A binder for this site on DsrB, a protein from Sodalis glossinidius, had to reconcile two kinds of chemistry. Its strands presented nonpolar and aromatic side chains, which favor burial, close beside charged groups, which are costly to remove from water without a polar partner.

The target sequence was: MKLHNRVTVKTDGGPRREGTILAVEEFSEGVMYLVSLDDYPTGIWFFNELSSPDGIFVEPVVGETQAK

The starting antibody Fv was: VH: EVQLLESGGGLVQPGGSLRLSCAASGFRFSRLGLSWVRQAPGKGLEWVSSIEGLRGRTYYADSVKGRFTISRDNSKNTLYLQMNSLRAEDTAVYYCARLAIDRGFYLYAMDVWGQGTTVTVSS VL: QAVLTQPASLSASPGASASLTCTLRSGISVGGNDIYWYQQKPGSPPQYLLRYYSDSYKQQGSGVPSRFSGSKDASANAGILLISGLQSEDEADYYCMINLDNVNVFGGGTKLTVL

Predicted starting complex, target first:
């Protein structure tokens, strides 16, 4: 997943929400994404933990391909 | 049982220096941002400084820039505030606070606070 | 002009509701900002109450009763903390906070008296 990709995000226990990646920062433990949501356009930072499936918060929209 | 415990406060003369510590336990210390917030006697809360978890970026209130330095030692689960060129107006209780995380996303809410340590700058 | 303005004091009766305002400076829109709320009782550190951006993007602090809620008054450019069913234990100082480009700013605080 990269800048400007459409994604879905896991938030505070509600349904997954759609958004757009505004920024990506990589770390040895995982990847941080700044995601702009429909009613929260400035964005929220999410952290996908590399070795933990339960720690994956940001996912591609179904049918969306990760170019590059 | 998330805990934050400040120490290192005391009496110091104007122009002096002091280093505060905040010992943390019960959470993934390296993952979370931390802040120092102070409260002068009989006054409100004033944010002093923050440090990010993963990125390690630091931010300062204008009132302390160039005089105070926030840092962290992830191997010791400890946050620090180095205070130099102290002034009478720096007299306050200094709180350590954890920035909230909710299932992998970061907010600015200070969801856990220490008990505070008192700094008095007086001649 | 202060970034956030709160009334210094407010009084209300047990069982009533209190509406605490946090007014943002001209040039900073309440609609574009999360408003964070904290409670502080005498002799104790502050405690986080809640965050409000919109009905879709809000967070209650852990263990904070549902009688505490956030909202906004766009015409007044203000965040609002509503405390319903006031109890004597709600007597405290209340602070609002916003983040402006990674700088946190507190309001001056409101002393709520329940009598």
């Amino acid at each position: 997943m990269k800048l400007h990709n459409r994604v879905t995000v896991k938030t505070d226990g509600g349904p997954r929400r759609e958004g757009t990646i505004l920024a990506v920062e990589e770390f040895s433990e995982g990847v941080m994404y700044l995601v702009s949501l429909d009613d929260y356009p400035t964005g929220i930072w999410f952290f996908n933990e590399l070795s933990s499936p339960d720690g994956i918060f940001v996912e591609p929209v179904v049918g969306e391909t990760q170019a590059k | 049982e998330v805990q934050l415990l400040e120490s290192g406060g005391g009496l110091v003369q104007p122009g002096g220096s002091l280093r505060l510590s905040c010992a943390a336990s019960g959470f993934r210390f390296s993952r979370l941002g931390l802040s120092w917030v102070r409260q002068a006697p009989g006054k409100g809360l004033e944010w002093v400084s923050s440090i990010e978890g993963l990125r390690g970026r630091t931010y300062y209130a204008d009132s302390v820039k160039g005089r105070f330095t926030i840092s962290r030692d992830n191997s010791k689960n400890t946050l620090y505030l180095q205070m130099n060129s102290l002034r009478a107006e720096d007299t306050a209780v200094y709180y350590c606070a954890r920035l909230a995380i909710d299932r992998g996303f970061y907010l600015y809410a200070m969801d856990v606070w220490g008990q505070g340590t008192t700094v008095t700058v007086s001649s | 002009q202060a970034v956030l303005t709160q009334p210094a004091s407010l009084s209300a009766s047990p069982g009533a509701s209190a509406s605490l305002t946090c007014t943002l400076r001209s040039g900073i829109s309440v609609g574009g900002n999360d408003i964070y709320w904290y409670q502080q009782k005498p002799g104790s550190p502050p405690q986080y109450l809640l965050r409000y951006y919109s009905d879709s993007y809000k967070q209650q602090g852990s263990g904070v009763p549902s009688r505490f809620s956030g909202s906004k008054d766009a015409s007044a450019n203000a965040g609002i903390l509503l405390i319903s069913g006031l109890q004597s234990e709600d007597e405290a100082d209340y602070y609002c906070m916003i983040n402006l480009d990674n700088v946190n700013v507190f309001g001056g605080g409101t002393k709520l008296t329940v009598l």

All structures and outcomes described here were predicted by computation, and none was measured. Numbering is sequential along each chain. Antibody residues carry the prefix VH or VL, and residues without one belong to the target. Each mutant was built on and compared with the template, the best design up to that point.

The first mutant combined VH L54I, VH R103G, VH Y106F and VL Y57F. VH L54 had rested on F27, M32 and F47, and VH R103 on D12 and target F57. VH Y106 had touched M32, W45 and F47, while VL Y57 hydrogen-bonded to R17. The complex was predicted to bind more tightly than the starting one, and this mutant became the template. VH I54 kept the same partners, and VL F57 lost the hydrogen bond but reached I44. VH G103 and VH F106 only grazed the target, so the contacts did not readily explain the gain.

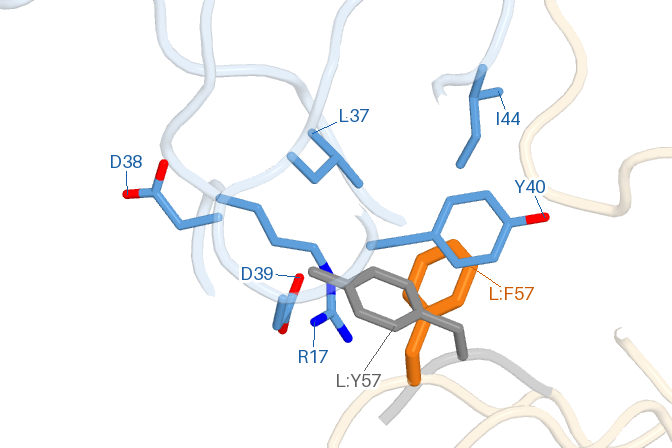
VL Y57F is shown near R17, L37, Y40 and I44, with the old side chain gray, the new one orange and target residues blue. Throughout, dashed lines are the polar contacts of just the one model drawn; only those that persist from model to model count as bonds in the text.

VH R31N, VH F105E and VL F57I altered, respectively, a salt bridge to E49, a contact with T11, and a ring lying against R17, L37, Y40 and I44. Modelled with the target, this variant appeared a weaker binder. VH N31 hydrogen-bonded to E49, VH E105 lay on I44 and F46, and VL I57 lost R17 and L37. Giving up a charge pair and placing a carboxylate on nonpolar surface may both have been costly.

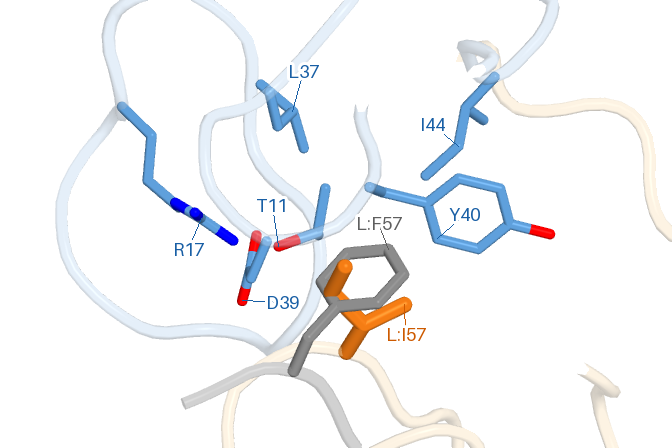
VL F57I is shown among R17, L37, D39, Y40 and I44.

Another mutant carried VH R31W, VH R55K, VH G103L and VL D34V. The two arginines had paired with E49 and E25, respectively, the glycine had brushed W45 and F46, and the aspartate had hydrogen-bonded to Y40. This sequence was predicted to bind far more loosely. No reliable arrangement of the complex emerged, leaving the cause unassigned.

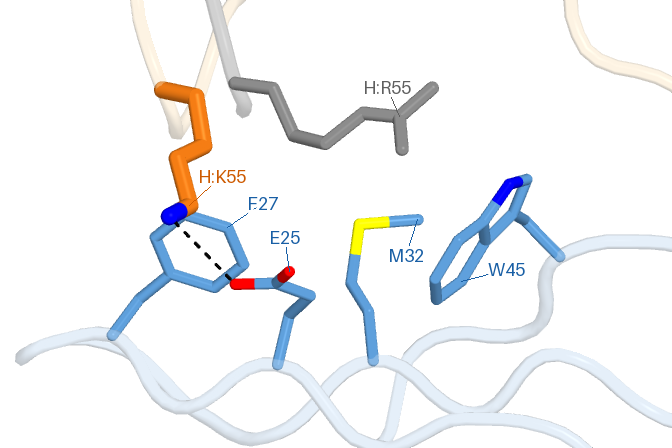
VH R55K is shown beside E25, F27, M32 and W45.

VH R28K, VH I54P and VL F57I changed the other arginine paired with E49, the side chain covering F27, M32 and F47, and the ring beside R17 and Y40. Their computed effect on binding was strongly unfavorable. The antibody could not be placed with confidence, so contacts offered no explanation.

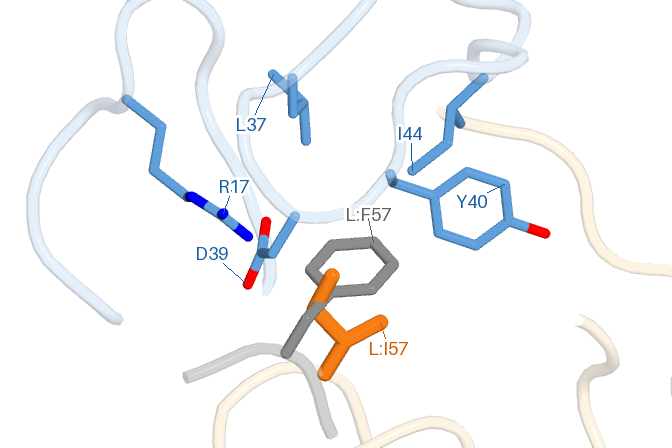
VL F57I appears with R17, L37, D39, Y40 and I44.

VH I54L and VH R55K, at two positions touching F27 and M32, were combined with VH L107T and VL F57I, at two touching Y40 and I44. The prediction placed this mutant far below the template. Its binding geometry was uncertain, although disturbing two nonpolar patches at once was a plausible cause.

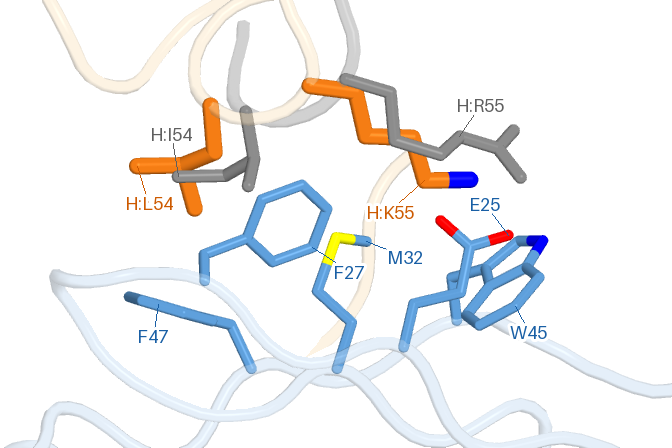
VH R55K and VH I54L are shown with E25, F27, M32, W45 and F47.

Next came VH R31Y, VL Y53W and VL F57A. The arginine had contacted F47 and E49, and both VL rings had leaned on Y40. The complex was expected to bind less tightly than that of the template. VH Y31 retained F47 without the salt bridge, VL W53 shifted to D39, and VL A57 scarcely reached R17 and D39. These losses probably outweighed new hydrogen bonds from CDR-H3 to the target backbone.

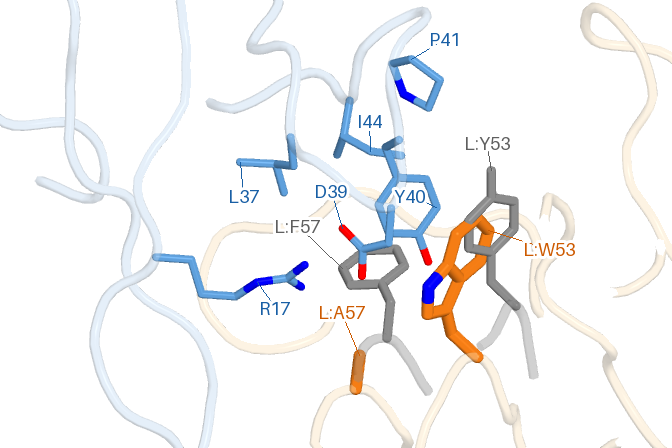
VL F57A and VL Y53W are shown near R17, D39, Y40 and I44.

VH R31D, VH R55K and VL F57I replaced partners of E49, E25 and Y40, respectively. In the model, this variant seemed a much weaker binder. It had no dependable pose, but an aspartate facing E49 could have turned attraction into repulsion.

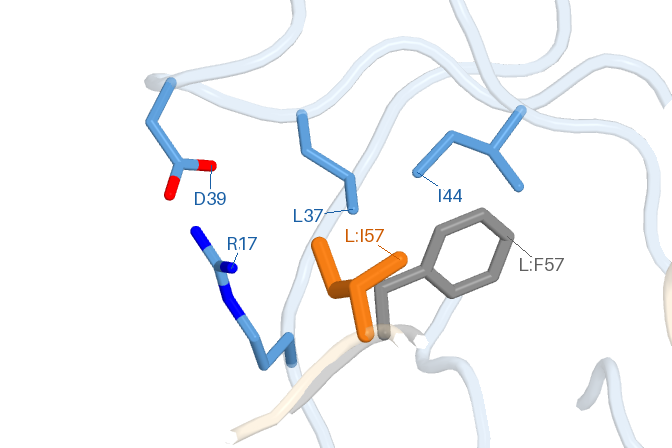
VL F57I is shown near R17, L37, D39 and I44, with the old binder laid onto the new pose.

VH R28K, VH R55K and VH L107T changed arginines paired with E49 and E25 and a leucine resting on Y40 and I44. The resulting sequence was computed to bind far more loosely. VH K55 still paired with E25 but no longer touched W45, and neither VH K28 nor VH T107 held a stable contact. Lysine preserves charge but lacks the reach and flat guanidinium group of arginine, which may have mattered alongside the loss of leucine packing.

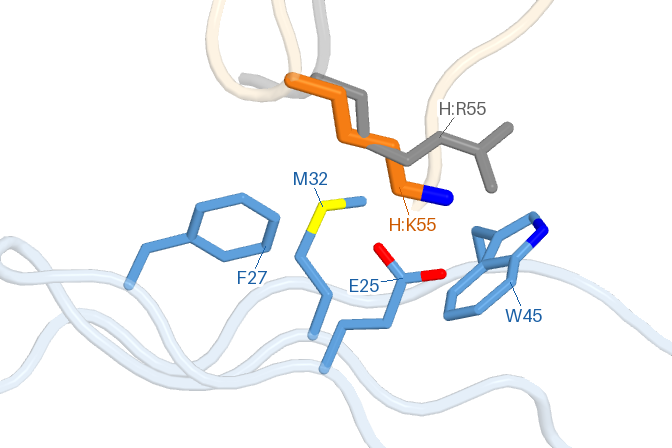
VH R55K appears with E25, F27, M32 and W45.

VH I54P, VH F105A and VL F57I were then combined. The isoleucine had covered F27, M32 and F47, the VH phenylalanine had touched T11, and the VL ring had met R17, L37, Y40 and I44. The predicted effect was favorable, and this mutant became the template. VH P54 kept its patch, VH A105 met F46, and VL I57 retained R17 and Y40. VH D102 and VH G104 gained hydrogen bonds to the backbone at D12 and K10, suggesting that the small alanine let CDR-H3 settle better. The other two mutations had fared badly alongside VH R28K, a reminder that a poor combination does not condemn each member.

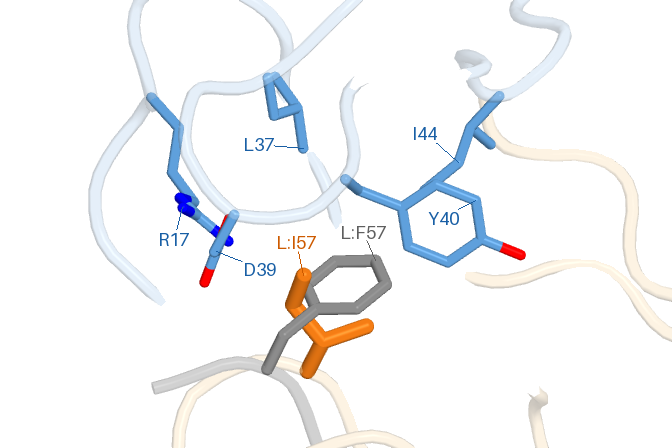
VL F57I is drawn beside R17, L37, D39, Y40 and I44.

On this template, VH R55I, VH G103F and VL Y53F altered residues that had formed a salt bridge to E25, a hydrogen bond to D12 and a hydrogen bond to the D39 backbone. The calculation ranked the mutant far below the template. No trustworthy pose resulted, though isoleucine could not have kept the salt bridge, and VL F53 lacked the hydroxyl of tyrosine.

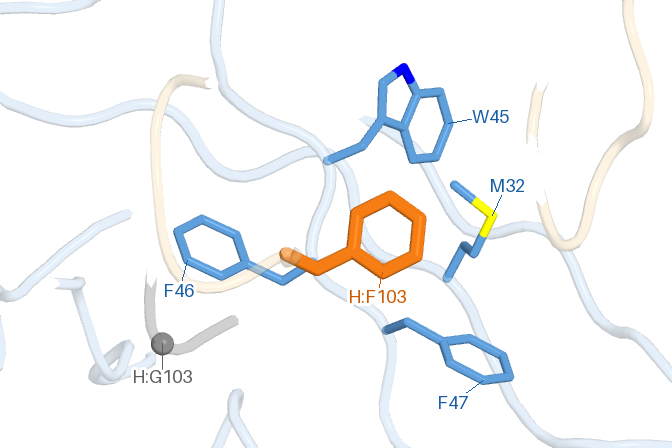
VH G103F is shown near M32, W45, F46 and F47, with the old binder laid onto the new pose.

VH P54I, VH I101R and VL I57F followed. The proline had lain on F27, M32 and F47, VH I101 had lacked a steady partner, and VL I57 had touched R17 and Y40. The complex was predicted to bind more tightly, and all three mutations entered the template. VH I54 held the same patch, VL F57 added T11 and I44, and VH L107 gained I44. Fuller packing may have helped, as may the positive charge of VH R101 near D12, although that arginine only skimmed the target.

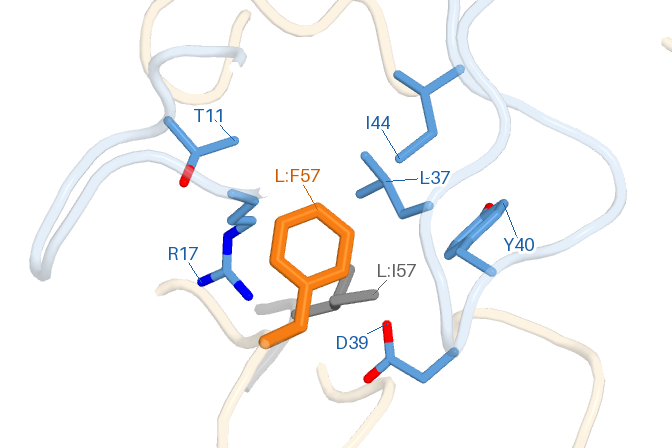
VL I57F is shown among T11, R17, Y40 and I44.

Another mutant joined VH I54L and VH R55W to VL S54H and VL S56W. Both VH residues had covered F27 and M32, with the arginine also bridging to E25. VL S54 had grazed D39, and the VL S56 backbone had bonded to R17. As modelled, this variant appeared a weaker binder. VH L54 kept its partners, VL H54 had none, and VL W56 spread over R17, L37 and D39. VH W55 offered E25 a neutral hydrogen bond, so the added bulk perhaps failed to repay the lost charge pair.

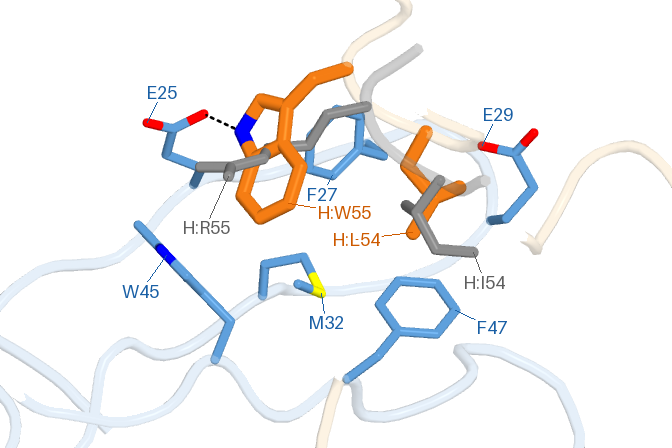
VH R55W and VH I54L are shown with E25, F27, M32, W45 and F47.

VH R31H, VH R57Y and VL D34M replaced salt-bridge partners of E49 and E25 and a hydrogen-bond partner of Y40. By prediction, this sequence probably bound more loosely. VH H31 lay on F47, VH Y57 hardly reached E25, and VL M34 had no lasting contact. The loss of those polar interactions would account for a decline, if there was one.

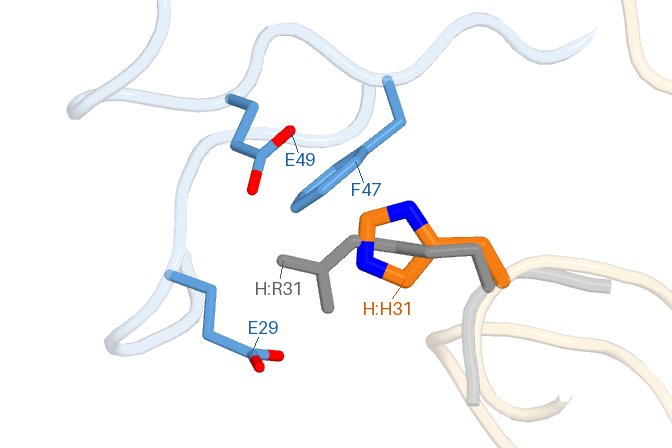
VH R31H is shown beside E29, F47 and E49.

VH R55F, VH R101M and VH F106W changed an arginine paired with E25, another lightly touching D12, and a ring now seated on M32, W45, F46 and F47. Their computed effect on binding was unfavorable. VH W106 preserved the contacts of the old ring, and VH M101 still brushed D12. VH F55 kept the nonpolar packing without the salt bridge, again suggesting that E25 was better served by a charged partner.

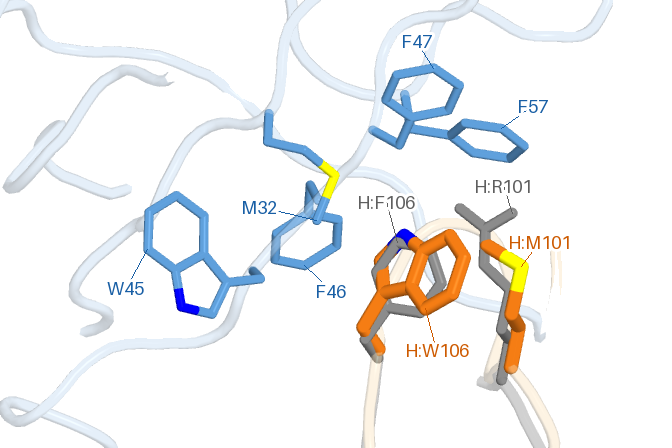
VH F106W and VH R101M are shown with target M32, W45, F46, F47 and F57.

VH R31Y, VH R101M and VH G104Y altered a salt bridge to E49, a glancing contact with D12, and a glycine bonded backbone to backbone with K10. The prediction put this mutant far below the template. VH Y31 hydrogen-bonded to E49, VH M101 lost touch, and VH Y104 lay against K10, T11, F46 and target F57. The loop's hydrogen bonds to K10 and D12 disappeared, suggesting that the new ring had displaced its backbone.

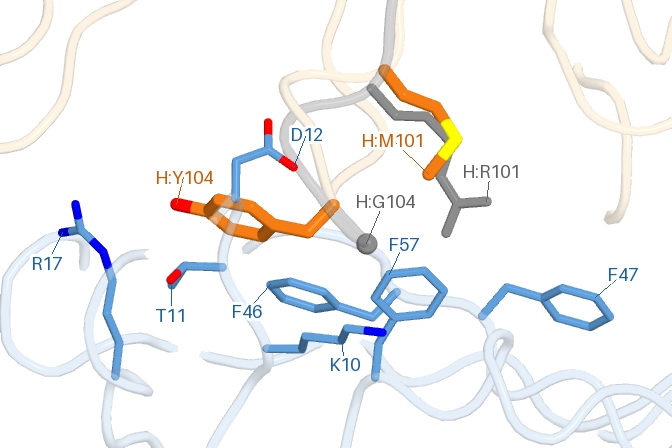
VH G104Y and VH R101M are shown near K10, T11, D12, F46 and target F57.

VH R55K, VH R101I, VH G103R and VH G104H changed a partner of E25, the arginine near D12, and the glycines bonded to D12 and K10. The complex was expected to bind far less tightly. Its structure could not be assigned reliably, but side chains at the glycine positions may have obstructed the loop's close approach.

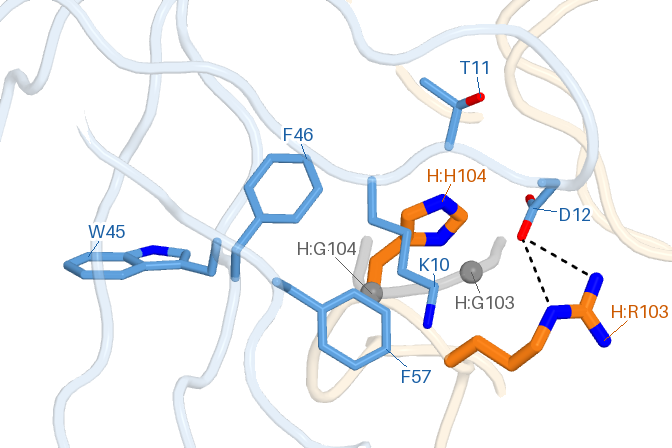
VH G104H and VH G103R are shown with K10, T11, D12, W45 and F46.

VH R28H, VH A105Y and VL D34S replaced residues contacting E49, F46 and Y40, respectively. Modelled with the target, the variant seemed a much weaker binder. No convincing pose was obtained, so crowding by the tyrosine could not be distinguished from the loss of polar contacts.

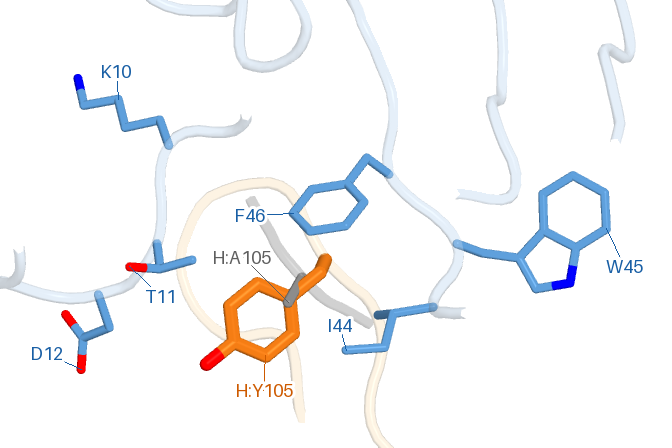
VH A105Y is shown near K10, T11, I44, W45 and F46.

VH R101I, VH D102E, VH G103T and VH G104M rewrote a stretch in which the first three residues had touched D12 and the fourth had bonded to K10. This sequence was predicted to bind far more loosely. VH I101 and VH E102 made little or no contact, VH T103 bonded to D12, and VH M104 met T11, I44 and F46. The backbone bond with W45 passed from VH F106 to VH A105, suggesting that the loop had slipped into a poorer register.

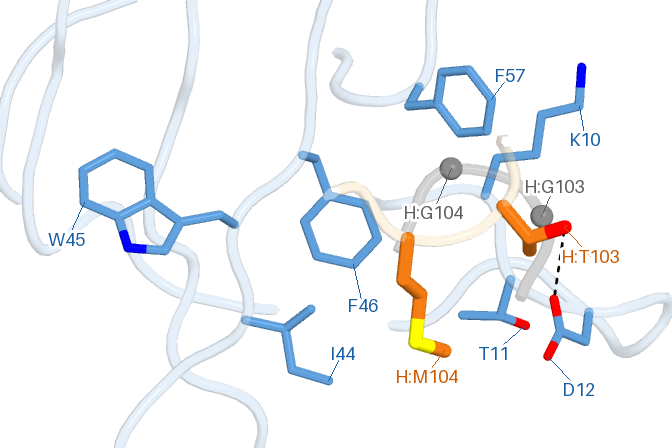
VH G104M and VH G103T are shown among K10, T11, D12, I44, W45 and F46.

The best design overall was the template formed by VH P54I, VH I101R and VL I57F. It differed from the start by VH L54I, VH I101R, VH R103G, VH F105A, VH Y106F and VL Y57F, ranked far above it in the predictions, and had a confidently modelled interface.

Its sequence was: VH: EVQLLESGGGLVQPGGSLRLSCAASGFRFSRLGLSWVRQAPGKGLEWVSSIEGIRGRTYYADSVKGRFTISRDNSKNTLYLQMNSLRAEDTAVYYCARLARDGGAFLYAMDVWGQGTTVTVSS VL: QAVLTQPASLSASPGASASLTCTLRSGISVGGNDIYWYQQKPGSPPQYLLRYYSDSFKQQGSGVPSRFSGSKDASANAGILLISGLQSEDEADYYCMINLDNVNVFGGGTKLTVL

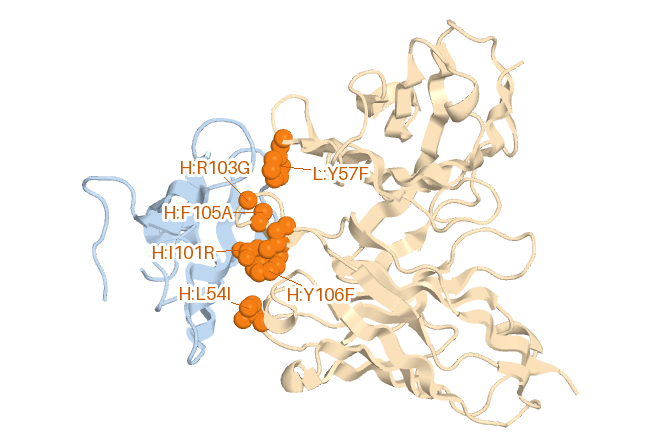
The whole final complex is shown with the target pale blue, the binder pale orange and the side chains that differ from the start as orange spheres.

Because mutations always came in groups, preferences at single positions remained inferences. The predictions favored a nonpolar center, with a compact side chain such as VH I54 on F27, M32 and F47, aromatic VH F106 on M32 and W45 through F47, and VH L107 on I44. They favored small residues in CDR-H3, where VH G103 and VH G104 offered backbone hydrogen bonds to D12 and K10 and VH A105 fitted against F46. Around Y40, the preferred design kept hydrogen bonds from VL D34 and VL Y53 beside the ring of VL F57.

At the acidic edges, the predictions favored arginine, with VH R28 and VH R31 facing E49 and VH R55 and VH R57 facing E25. The changes to avoid, on this evidence, were replacing those arginines, even with lysine, putting a small polar residue in place of VH L107, and adding bulk at VH positions 103 to 105.